Side-chain changes in a minibinder designed against ferrous iron transport protein A

A lone phenylalanine stands out in the site addressed here, on a β-strand flanked by small residues and close to several arginines. It belongs to ferrous iron transport protein A (FeoA) from Pseudomonadota, a small component of a bacterial iron uptake system. All structures and all shifts in binding described below are computational predictions, not measurements.

Target sequence: MLSDLIKGESASVVALDDTAEGVVIAQRLRDLGFVPGATCEVVARMSPGGDPMAVRVAGSTFALRRREAGVIAVQRHTLADDARAPLPQP

Starting sequence of the 90-residue binder: GYANLRVEERDGRLIVRPIPLSEEDAPELSPRERRRARRMRRRAAREVQAELDAAGIPLRLEFADPHNYVFNYPLDFFREILRAQVRAQQ

Here is the predicted structure of the unmutated complex.
């Protein structure tokens, strides 16, 4: 889940939880750019408990609570090529 | 409780905009609650604007939040969100 990521991690959105309890939230998150295949990055988390968290997607930064971030299933990017693609170190 | 927010850059402004993701996200505040929220927002804006000025970043922090949905974010977290958005646009 997106709520499990730490600062600096990137992931791809896999699915959103469309159960009765989450359907309205999931629809709004999709409208903001949290759609399957979208890349997101956790850029900050609030100190105690990590809630809320800041996530970048589609060129904008959003503050999400754990209840919203917990609706978003993600696949973490841990591939070295994605995270470590060498920038030319000047 | 906590309203979700979007931070974006537009026309030399760094805009904080609430995004109501649930039915409770649009509460009406009493005049006293509104004054308290404005005080917290002004304090956060002052600190972040000073940071932008010190870094030489020509952006003006602005709140598009007439209902004060963005009211009690810890200043450090709020500052990290804004800083992340600025860096993403650079």
């Amino acid at each position: 889940m997106l709520s499990d990521l730490i600062k600096g991690e990137s992931a791809s959105v896999v699915a959103l939880d469309d159960t009765a309890e989450g359907v309205v939230i999931a629809q709004r998150l999709r409208d903001l750019g949290f759609v399957p295949g979208a890349t997101c990055e956790v850029v900050a988390r609030m100190s105690p408990g990590g809630d809320p968290m800041a996530v970048r997607v589609a060129g904008s930064t959003f503050a999400l609570r754990r209840r919203e971030a917990g609706v978003i299933a993600v696949q973490r990017h841990t591939l070295a090529d994605d995270a470590r693609a060498p920038l030319p170190q000047p | 409780g906590y309203a979700n927010l979007r931070v974006e850059e537009r026309d030399g402004r760094l805009i904080v905009r609430p995004i109501p993701l649930s039915e409770e996200d649009a509460p009406e505040l009493s005049p006293r609650e509104r004054r308290r929220a404005r005080r917290m927002r002004r304090r956060a804006a002052r600190e972040v604007q000073a940071e932008l000025d010190a870094a030489g970043i020509p952006l003006r922090l602005e709140f598009a939040d007439p209902h004060n949905y963005v009211f009690n974010y810890p200043l450090d977290f709020f500052r990290e969100i804004l800083r992340a958005q600025v860096r993403a646009q650079q």

In the starting model, the first strand of the binder pairs with the target strand that carries T61, F62 and A63. The binder's second helix lies across the target sheet, from V43 to M46 and from P52 to R56, and a binder loop approaches the target's R28, R65, R67 and E68. Each design is compared with the reference, meaning the best design up to that point, which is initially the starting sequence. All changes are made in the binder.

The first design changes V to D at position 7, where valine forms a main-chain hydrogen bond with the target's T61. This is predicted to weaken binding, and the reference stays. The complex cannot be modelled with confidence, so the new contacts are unknown. Aspartate is a poor strand former and may unsettle the pairing, even though the original bond does not involve the side chain.

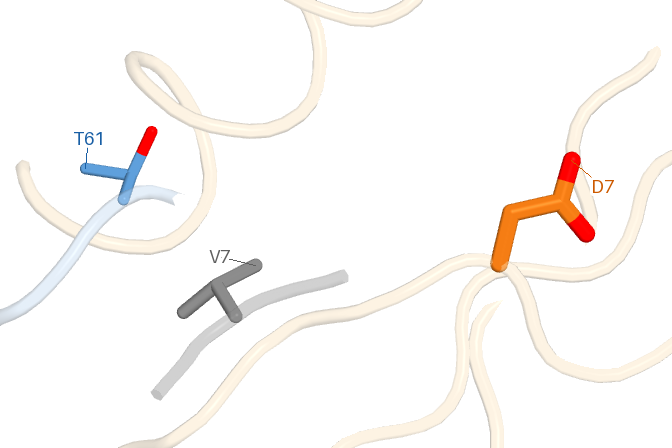
V to D at position 7 beside target T61, with the variant overlaid on the earlier pose, the old side chain in gray, the new one in orange and the target in blue. Throughout, dashed lines are the polar contacts of just the one model drawn; a bond that most other predictions lack is treated as absent in the text.

The next design combines E to K at position 24, D to E at 25, I to L at 81 and Q to Y at 85. Binder E24 and D25 form salt bridges with target R67 and R65, respectively. Binder I81 rests on target A54 and T61, while Q85 hydrogen bonds to the target's T61 side chain and the main chain of G59 and T61. The set is predicted to be deleterious and is dropped. No reliable binding geometry emerges. Placing lysine near an arginine and losing the glutamine's hydrogen bonds are both plausible causes, but they cannot be separated.

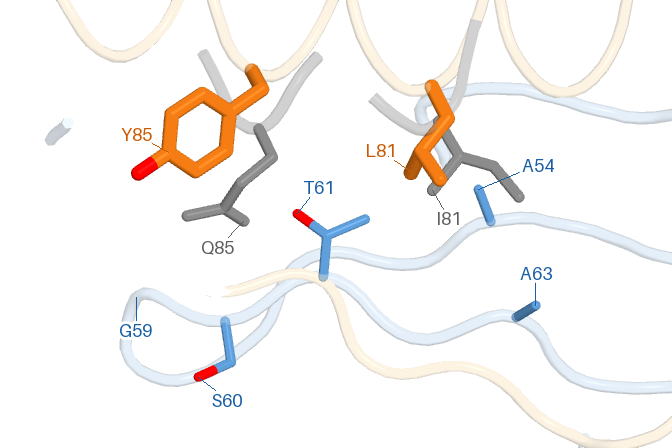
I to L at position 81 and Q to Y at 85, with target A54, G59, S60, T61 and A63.

At position 9, E is changed to V. The glutamate lies in the first strand and has no persistent contact with the target. The change is predicted to strengthen binding, and this design becomes the reference. Valine makes no lasting contact either, so the interface does not explain the gain. Its β-branched side chain favors an extended backbone and may steady the strand that pairs with the target.

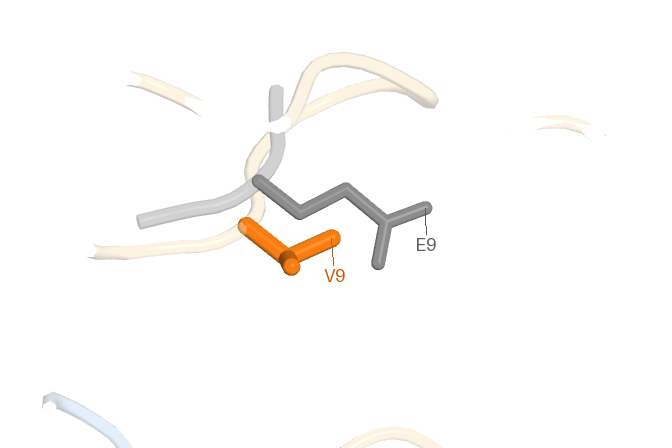
E to V at position 9, with no target residue near enough to show.

Another design carries L to R at position 21, P to E at 27, I to L at 81 and A to E at 88. In the reference, L21 touches target E68 and hydrogen bonds through its main chain to target R28, while P27 is out of contact. Binder I81 meets target A54 and T61, and A88 meets target R56. Together the changes are predicted to weaken binding, and none is kept. Binder L81 extends its contacts to target F62 and A63, and E88 forms a salt bridge with target R56. However, R21 now lies against target R28, and the bridge from binder E24 to target R67 is lost. Repulsion between the arginines may outweigh the added contacts, though no change is tested alone.

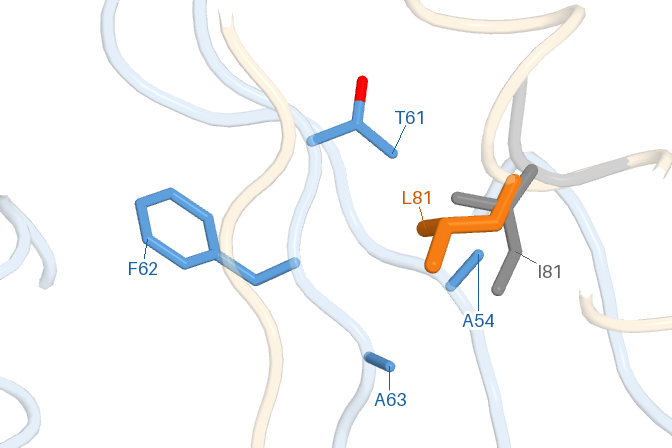
I to L at position 81, with target A54, T61, F62 and A63.

In the second helix, F is changed to D at position 77. The phenyl ring covers a patch formed by target A44, R45, M46, P52, M53 and A54. Binding is predicted to weaken, so phenylalanine stays. Aspartate reaches only target M46, and binder P74 and I81 lose their contacts with target M46 and T61, respectively, although I81 picks up M46. A short, charged side chain probably leaves this largely nonpolar surface poorly covered.

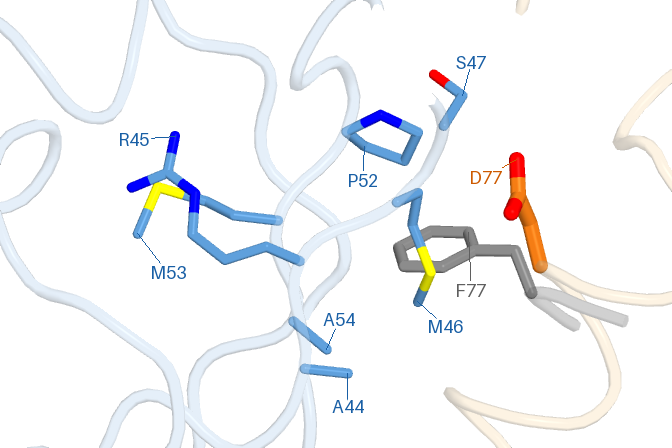
F to D at position 77, with target A44 to S47 and P52 to A54.

The following design changes R to E at position 6, where arginine lies against target F62. The charge reversal is predicted to be neutral and is not adopted. Glutamate still touches F62 and adds contact with target S60, including a hydrogen bond. The aliphatic portion of either side chain can apparently serve here, with the sign of the charge mattering little.

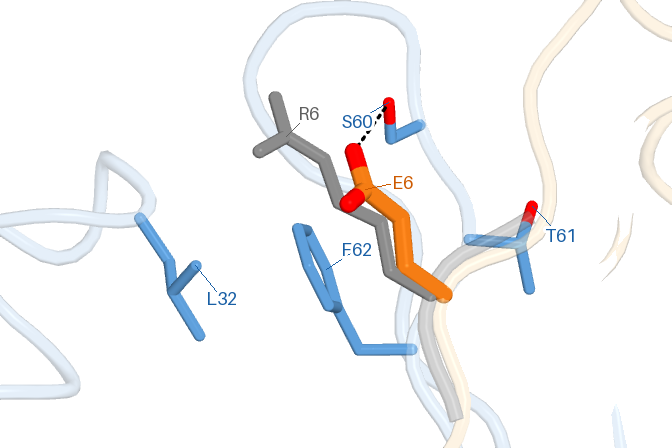
R to E at position 6, with target L32, S60, T61 and F62.

Next, L to V at position 21 is combined with D to Y at 25, Y to E at 73 and Q to M at 85. Binder L21 contacts target R28 and E68, and D25 pairs with target R65 while lying near the like-charged E68. Binder Y73 sits on target P52 and A63, and Q85 touches target S60 and hydrogen bonds to G59 and T61. This combination is predicted to weaken binding greatly and is discarded. Its placement on the target is uncertain. Trading an aromatic ring for a charge on a nonpolar surface could contribute, as could removing the amide at position 85.

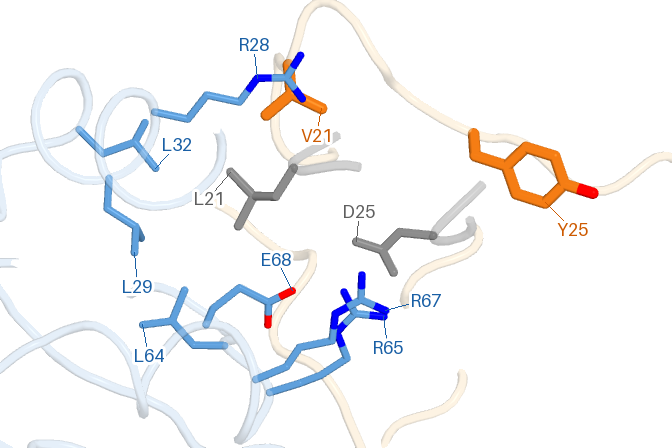
L to V at position 21 and D to Y at 25, overlaid on the earlier pose, with target R28, L29, L32, R65, R67 and E68.

A further design contains A to G at position 3, E to Y at 8, L to M at 21 and R to A at 41. Binder A3 and R41 make no stable target contact, E8 only grazes target S60, and L21 contacts target R28 and E68. The set is predicted to be beneficial and becomes the reference. Binder Y8 now rests on target S60, as does R6, while M21 lies against target R28, L29 and E68. Binder I19 loses contact with target F62, and G3 and A41 remain out of contact. The long, flexible methionine may fit the target's helical surface better, and tyrosine suits a strand, but the gain belongs to the set as a whole.

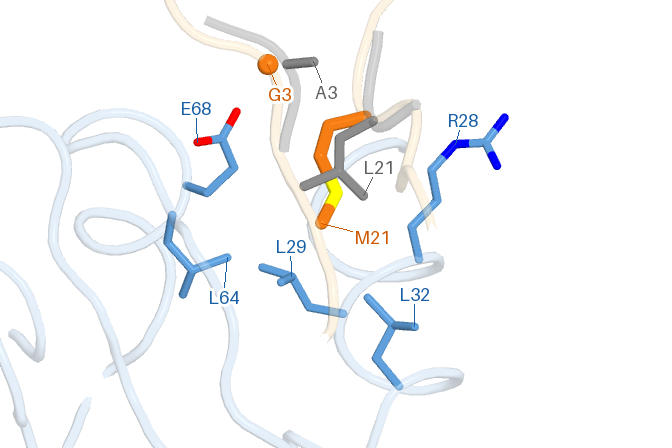
L to M at position 21 and A to G at 3, with target R28, L29, L32, L64 and E68.

At position 20, P is changed to A. This loop proline hydrogen bonds through its main chain to target R28. The predicted effect on binding is negligible, and the reference stands. Alanine keeps the bond, as expected for an interaction that needs no particular side chain, and binder I19 regains contact with target F62.

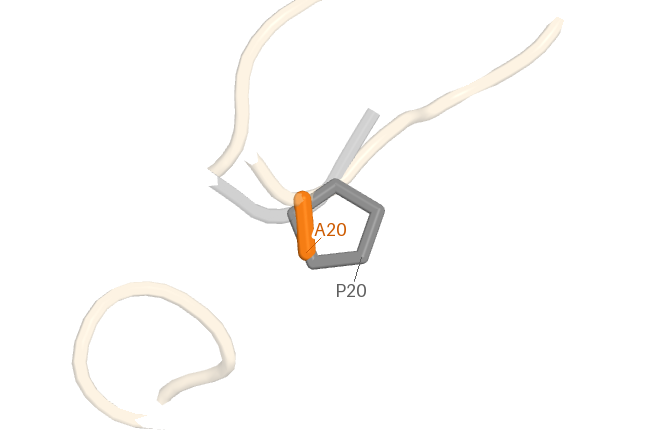
P to A at position 20, with no target residue near enough to show.

P to A at position 20 then appears alongside V to G at 70 and L to A at 75. Of the original residues, only the proline contacts the target, through its main-chain bond to R28. This design is predicted to strengthen binding, and all three changes enter the reference. Neither G70 nor A75 touches the target, but binder I19 reaches target F62 and M21 reaches target L32, while L5 no longer nestles against target A63. Since the change at 20 is neutral alone, the others probably contribute, perhaps by letting the binder settle differently.

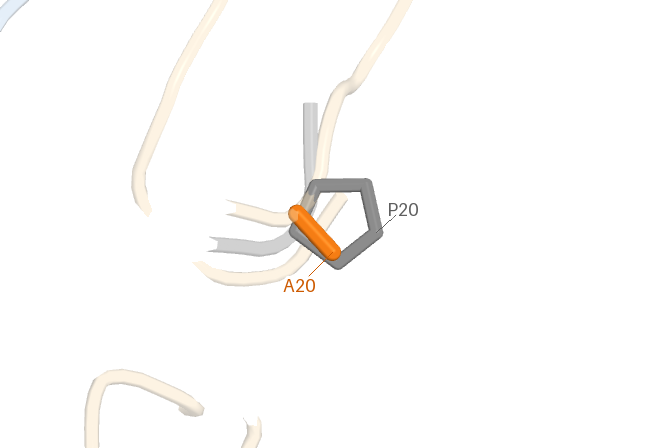
P to A at position 20 in the combined design, with no target residue near enough to show.

In the second strand, I is changed to D at position 19, where isoleucine leans on target F62. A large loss of binding is predicted, and isoleucine is retained. Aspartate gives up F62 and forms a salt bridge with target R28. The ion pair apparently cannot compensate for putting a charge beside a hydrophobic surface, and the binder's own strand may also suffer.

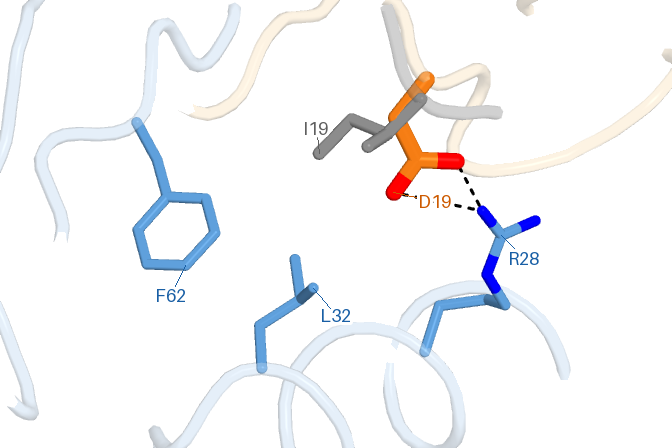
I to D at position 19, with target R28, L32 and F62.

Just before the second helix, P is changed to V at position 74. The proline touches target M46. This change is predicted to be beneficial and is carried into the reference. Valine touches the same methionine, so the contacts offer no clear explanation. A closer nonpolar fit or a less constrained backbone is possible.

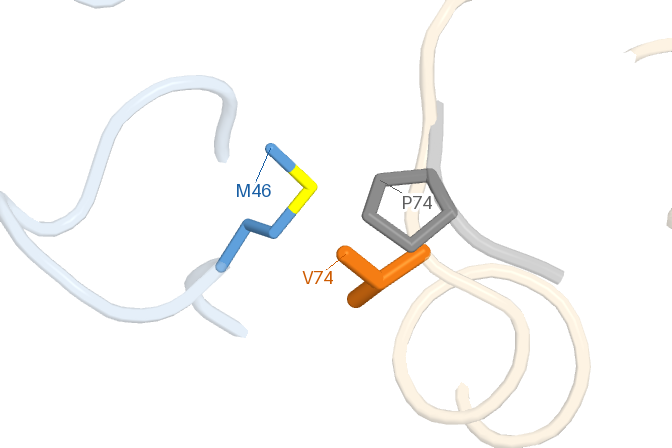
P to V at position 74, with target M46.

D to Y at position 25 is then examined alone. The aspartate now bridges to target R65 and R67 and lies close to target E68. Binding is predicted to be essentially unchanged, and aspartate stays. Tyrosine makes no lasting target contact. The lost salt bridges may be worth little, or may be offset by relief of repulsion from E68. The result also suggests that this change was not the main problem in the earlier combination containing it.

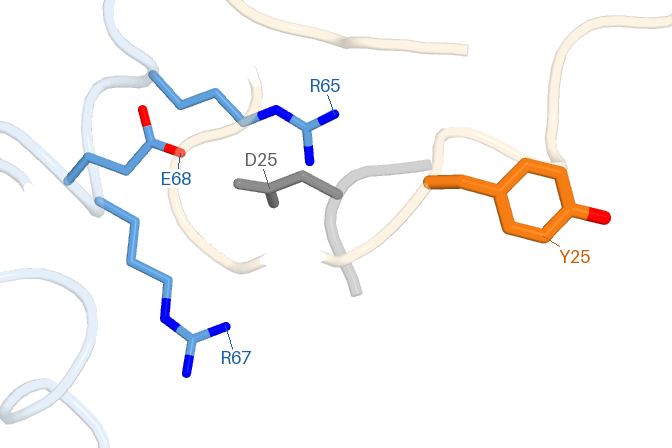
D to Y at position 25, with target R65, R67 and E68.

Another design changes F to Y at position 77, where the ring now covers target A63 as well as A44 to M46 and P52 to A54. The added hydroxyl is predicted to be strongly deleterious, and the reference is unchanged. Tyrosine hydrogen bonds to the main chain of target M53 and A54, but loses nonpolar contact with them and with A44. Binder Q85 also loses a hydrogen bond to target R56. The patch seems to fit phenylalanine closely, so that accommodating a polar tip displaces the ring.

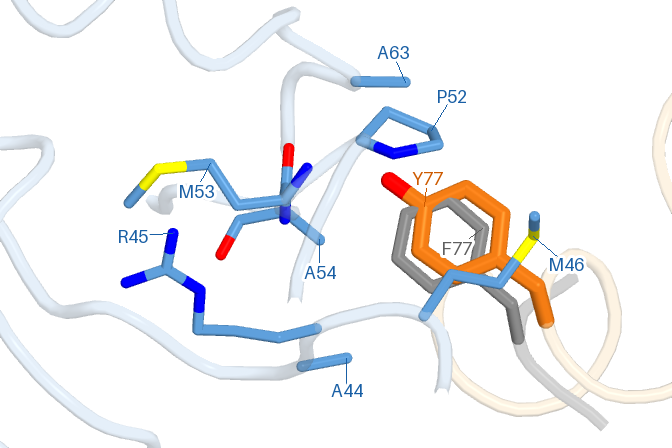
F to Y at position 77, with target A44 to M46, P52 to A54 and A63.

F to P at position 77 replaces the same ring, with its contacts across the target sheet. This is predicted to weaken binding severely and is not kept. Proline touches only target M46. Binder I19, M21 and Y73 also lose contact with target F62, L32 and P52, respectively, although Y2 gains P52 and I81 gains A63. Like aspartate, proline is probably too small to cover the patch, and it may distort the helix as well.

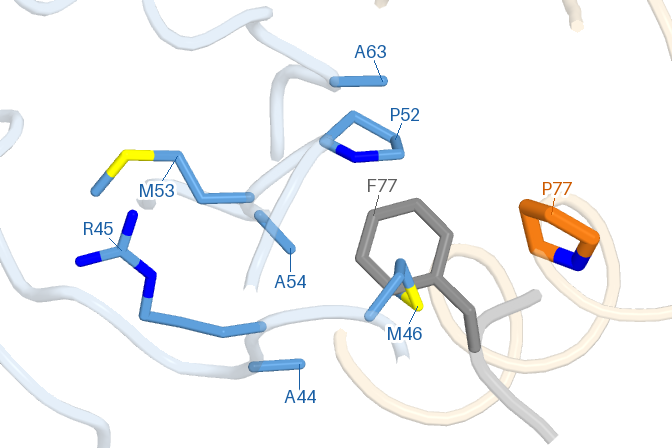
F to P at position 77, with target A44 to M46, P52 to A54 and A63.

The next design combines L to Y at position 5, R to M at 6, V to H at 7 and A to Y at 20. Binder L5 and V7 form main-chain hydrogen bonds with target A63 and T61. Binder R6 contacts target F62 and hydrogen bonds to S60, while A20 just brushes target R28. Predicted binding falls sharply, and the set is discarded. The model gives no dependable arrangement of the complex. Bulkier rings at 5 and 7 may disturb the paired strand, but the individual effects are unresolved.

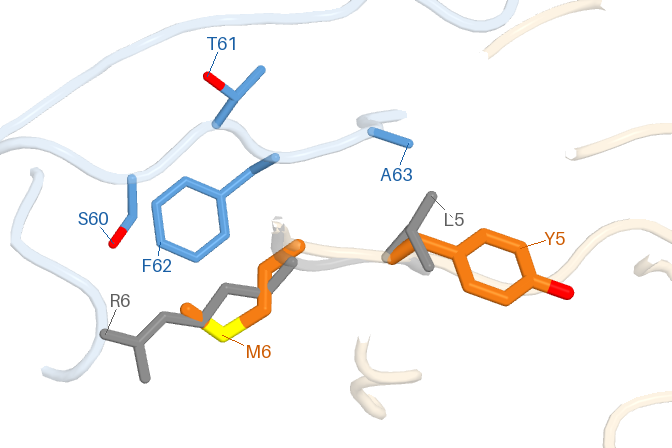
R to M at position 6 and L to Y at 5, with target S60 to A63.

M to N at position 21 is then joined by Y to V at 73, F to M at 77 and E to M at 80. Binder M21 contacts target R28, L29, L32 and E68, and Y73 covers target P52 and A63. Binder F77 occupies its patch on the sheet, while E80 touches target A44 and forms a salt bridge with target K7. The combination is predicted to be highly deleterious and is dropped. No binding mode can be assigned with confidence. Losing F77 is a likely contributor given the single changes there, though the other contacts may matter too.

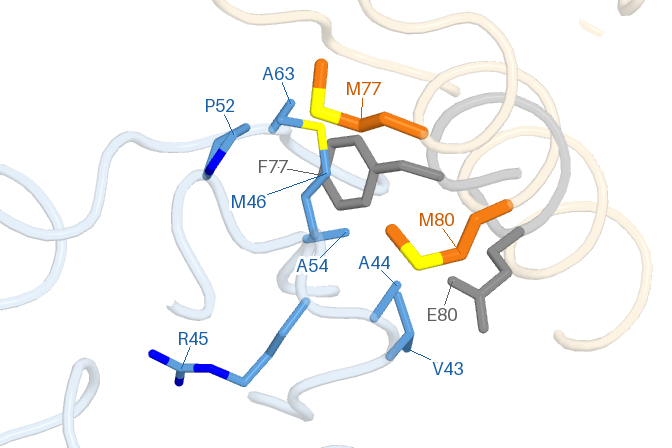
F to M at position 77 and E to M at 80, overlaid on the earlier pose, with target V43 to M46, P52, A54 and A63.

At position 69, Y is changed to P, replacing a loop residue with no persistent target contact. The change is predicted to be neutral and is not adopted. Proline likewise stays clear of the target, and the loop appears to tolerate it.

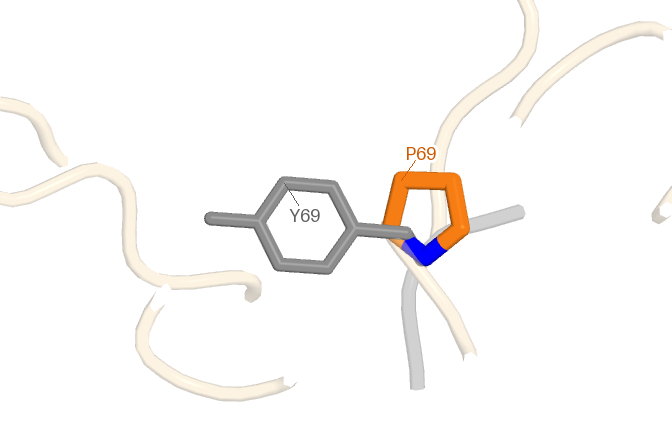
Y to P at position 69, with no target residue near enough to show.

The best design overall is the reference established by P to V at position 74. It also carries G3, Y8, V9, A20, M21, A41, G70 and A75. It is predicted to bind far more strongly than the starting design, and its interface is modelled with confidence.

Final sequence: GYGNLRVYVRDGRLIVRPIAMSEEDAPELSPRERRRARRMARRAAREVQAELDAAGIPLRLEFADPHNYGFNYVADFFREILRAQVRAQQ

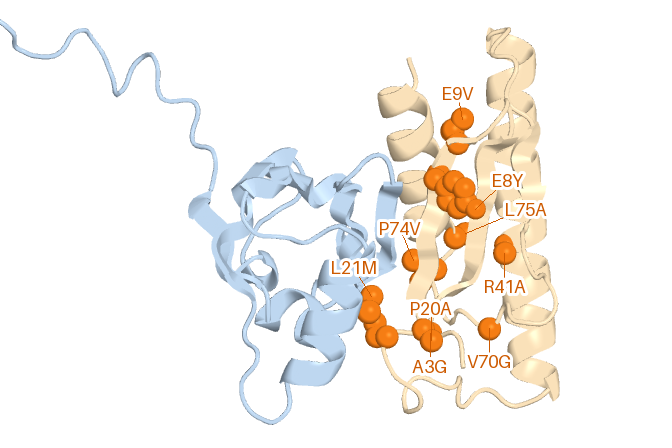
The final complex, with the target in pale blue, the binder in pale orange and side chains that differ from the start as orange spheres.

The predictions favor a binder that pairs a strand with target T61 to A63 and covers the nonpolar surfaces on either side. The clearest preferences are phenylalanine at binder position 77, over target A44 to M46, P52 to A54 and A63, and a hydrophobic residue such as isoleucine at 19, against target F62. Valine is favored at strand positions 7 and 9, and at 74 beside target M46. Methionine at 21, near target L29 and L32, and tyrosine at 8, on target S60, belong to a favorable set. Binder Y73, E80, I81 and Q85 supply further nonpolar contacts, a salt bridge and hydrogen bonds, but are changed only in groups, so their separate importance is uncertain. Positions 6, 20, 25 and 69 tolerate the single changes tried. The predictions argue against aspartate at 7, 19 or 77, against proline or even an added hydroxyl at 77, and against trading close nonpolar contact for a new salt bridge or hydrogen bond.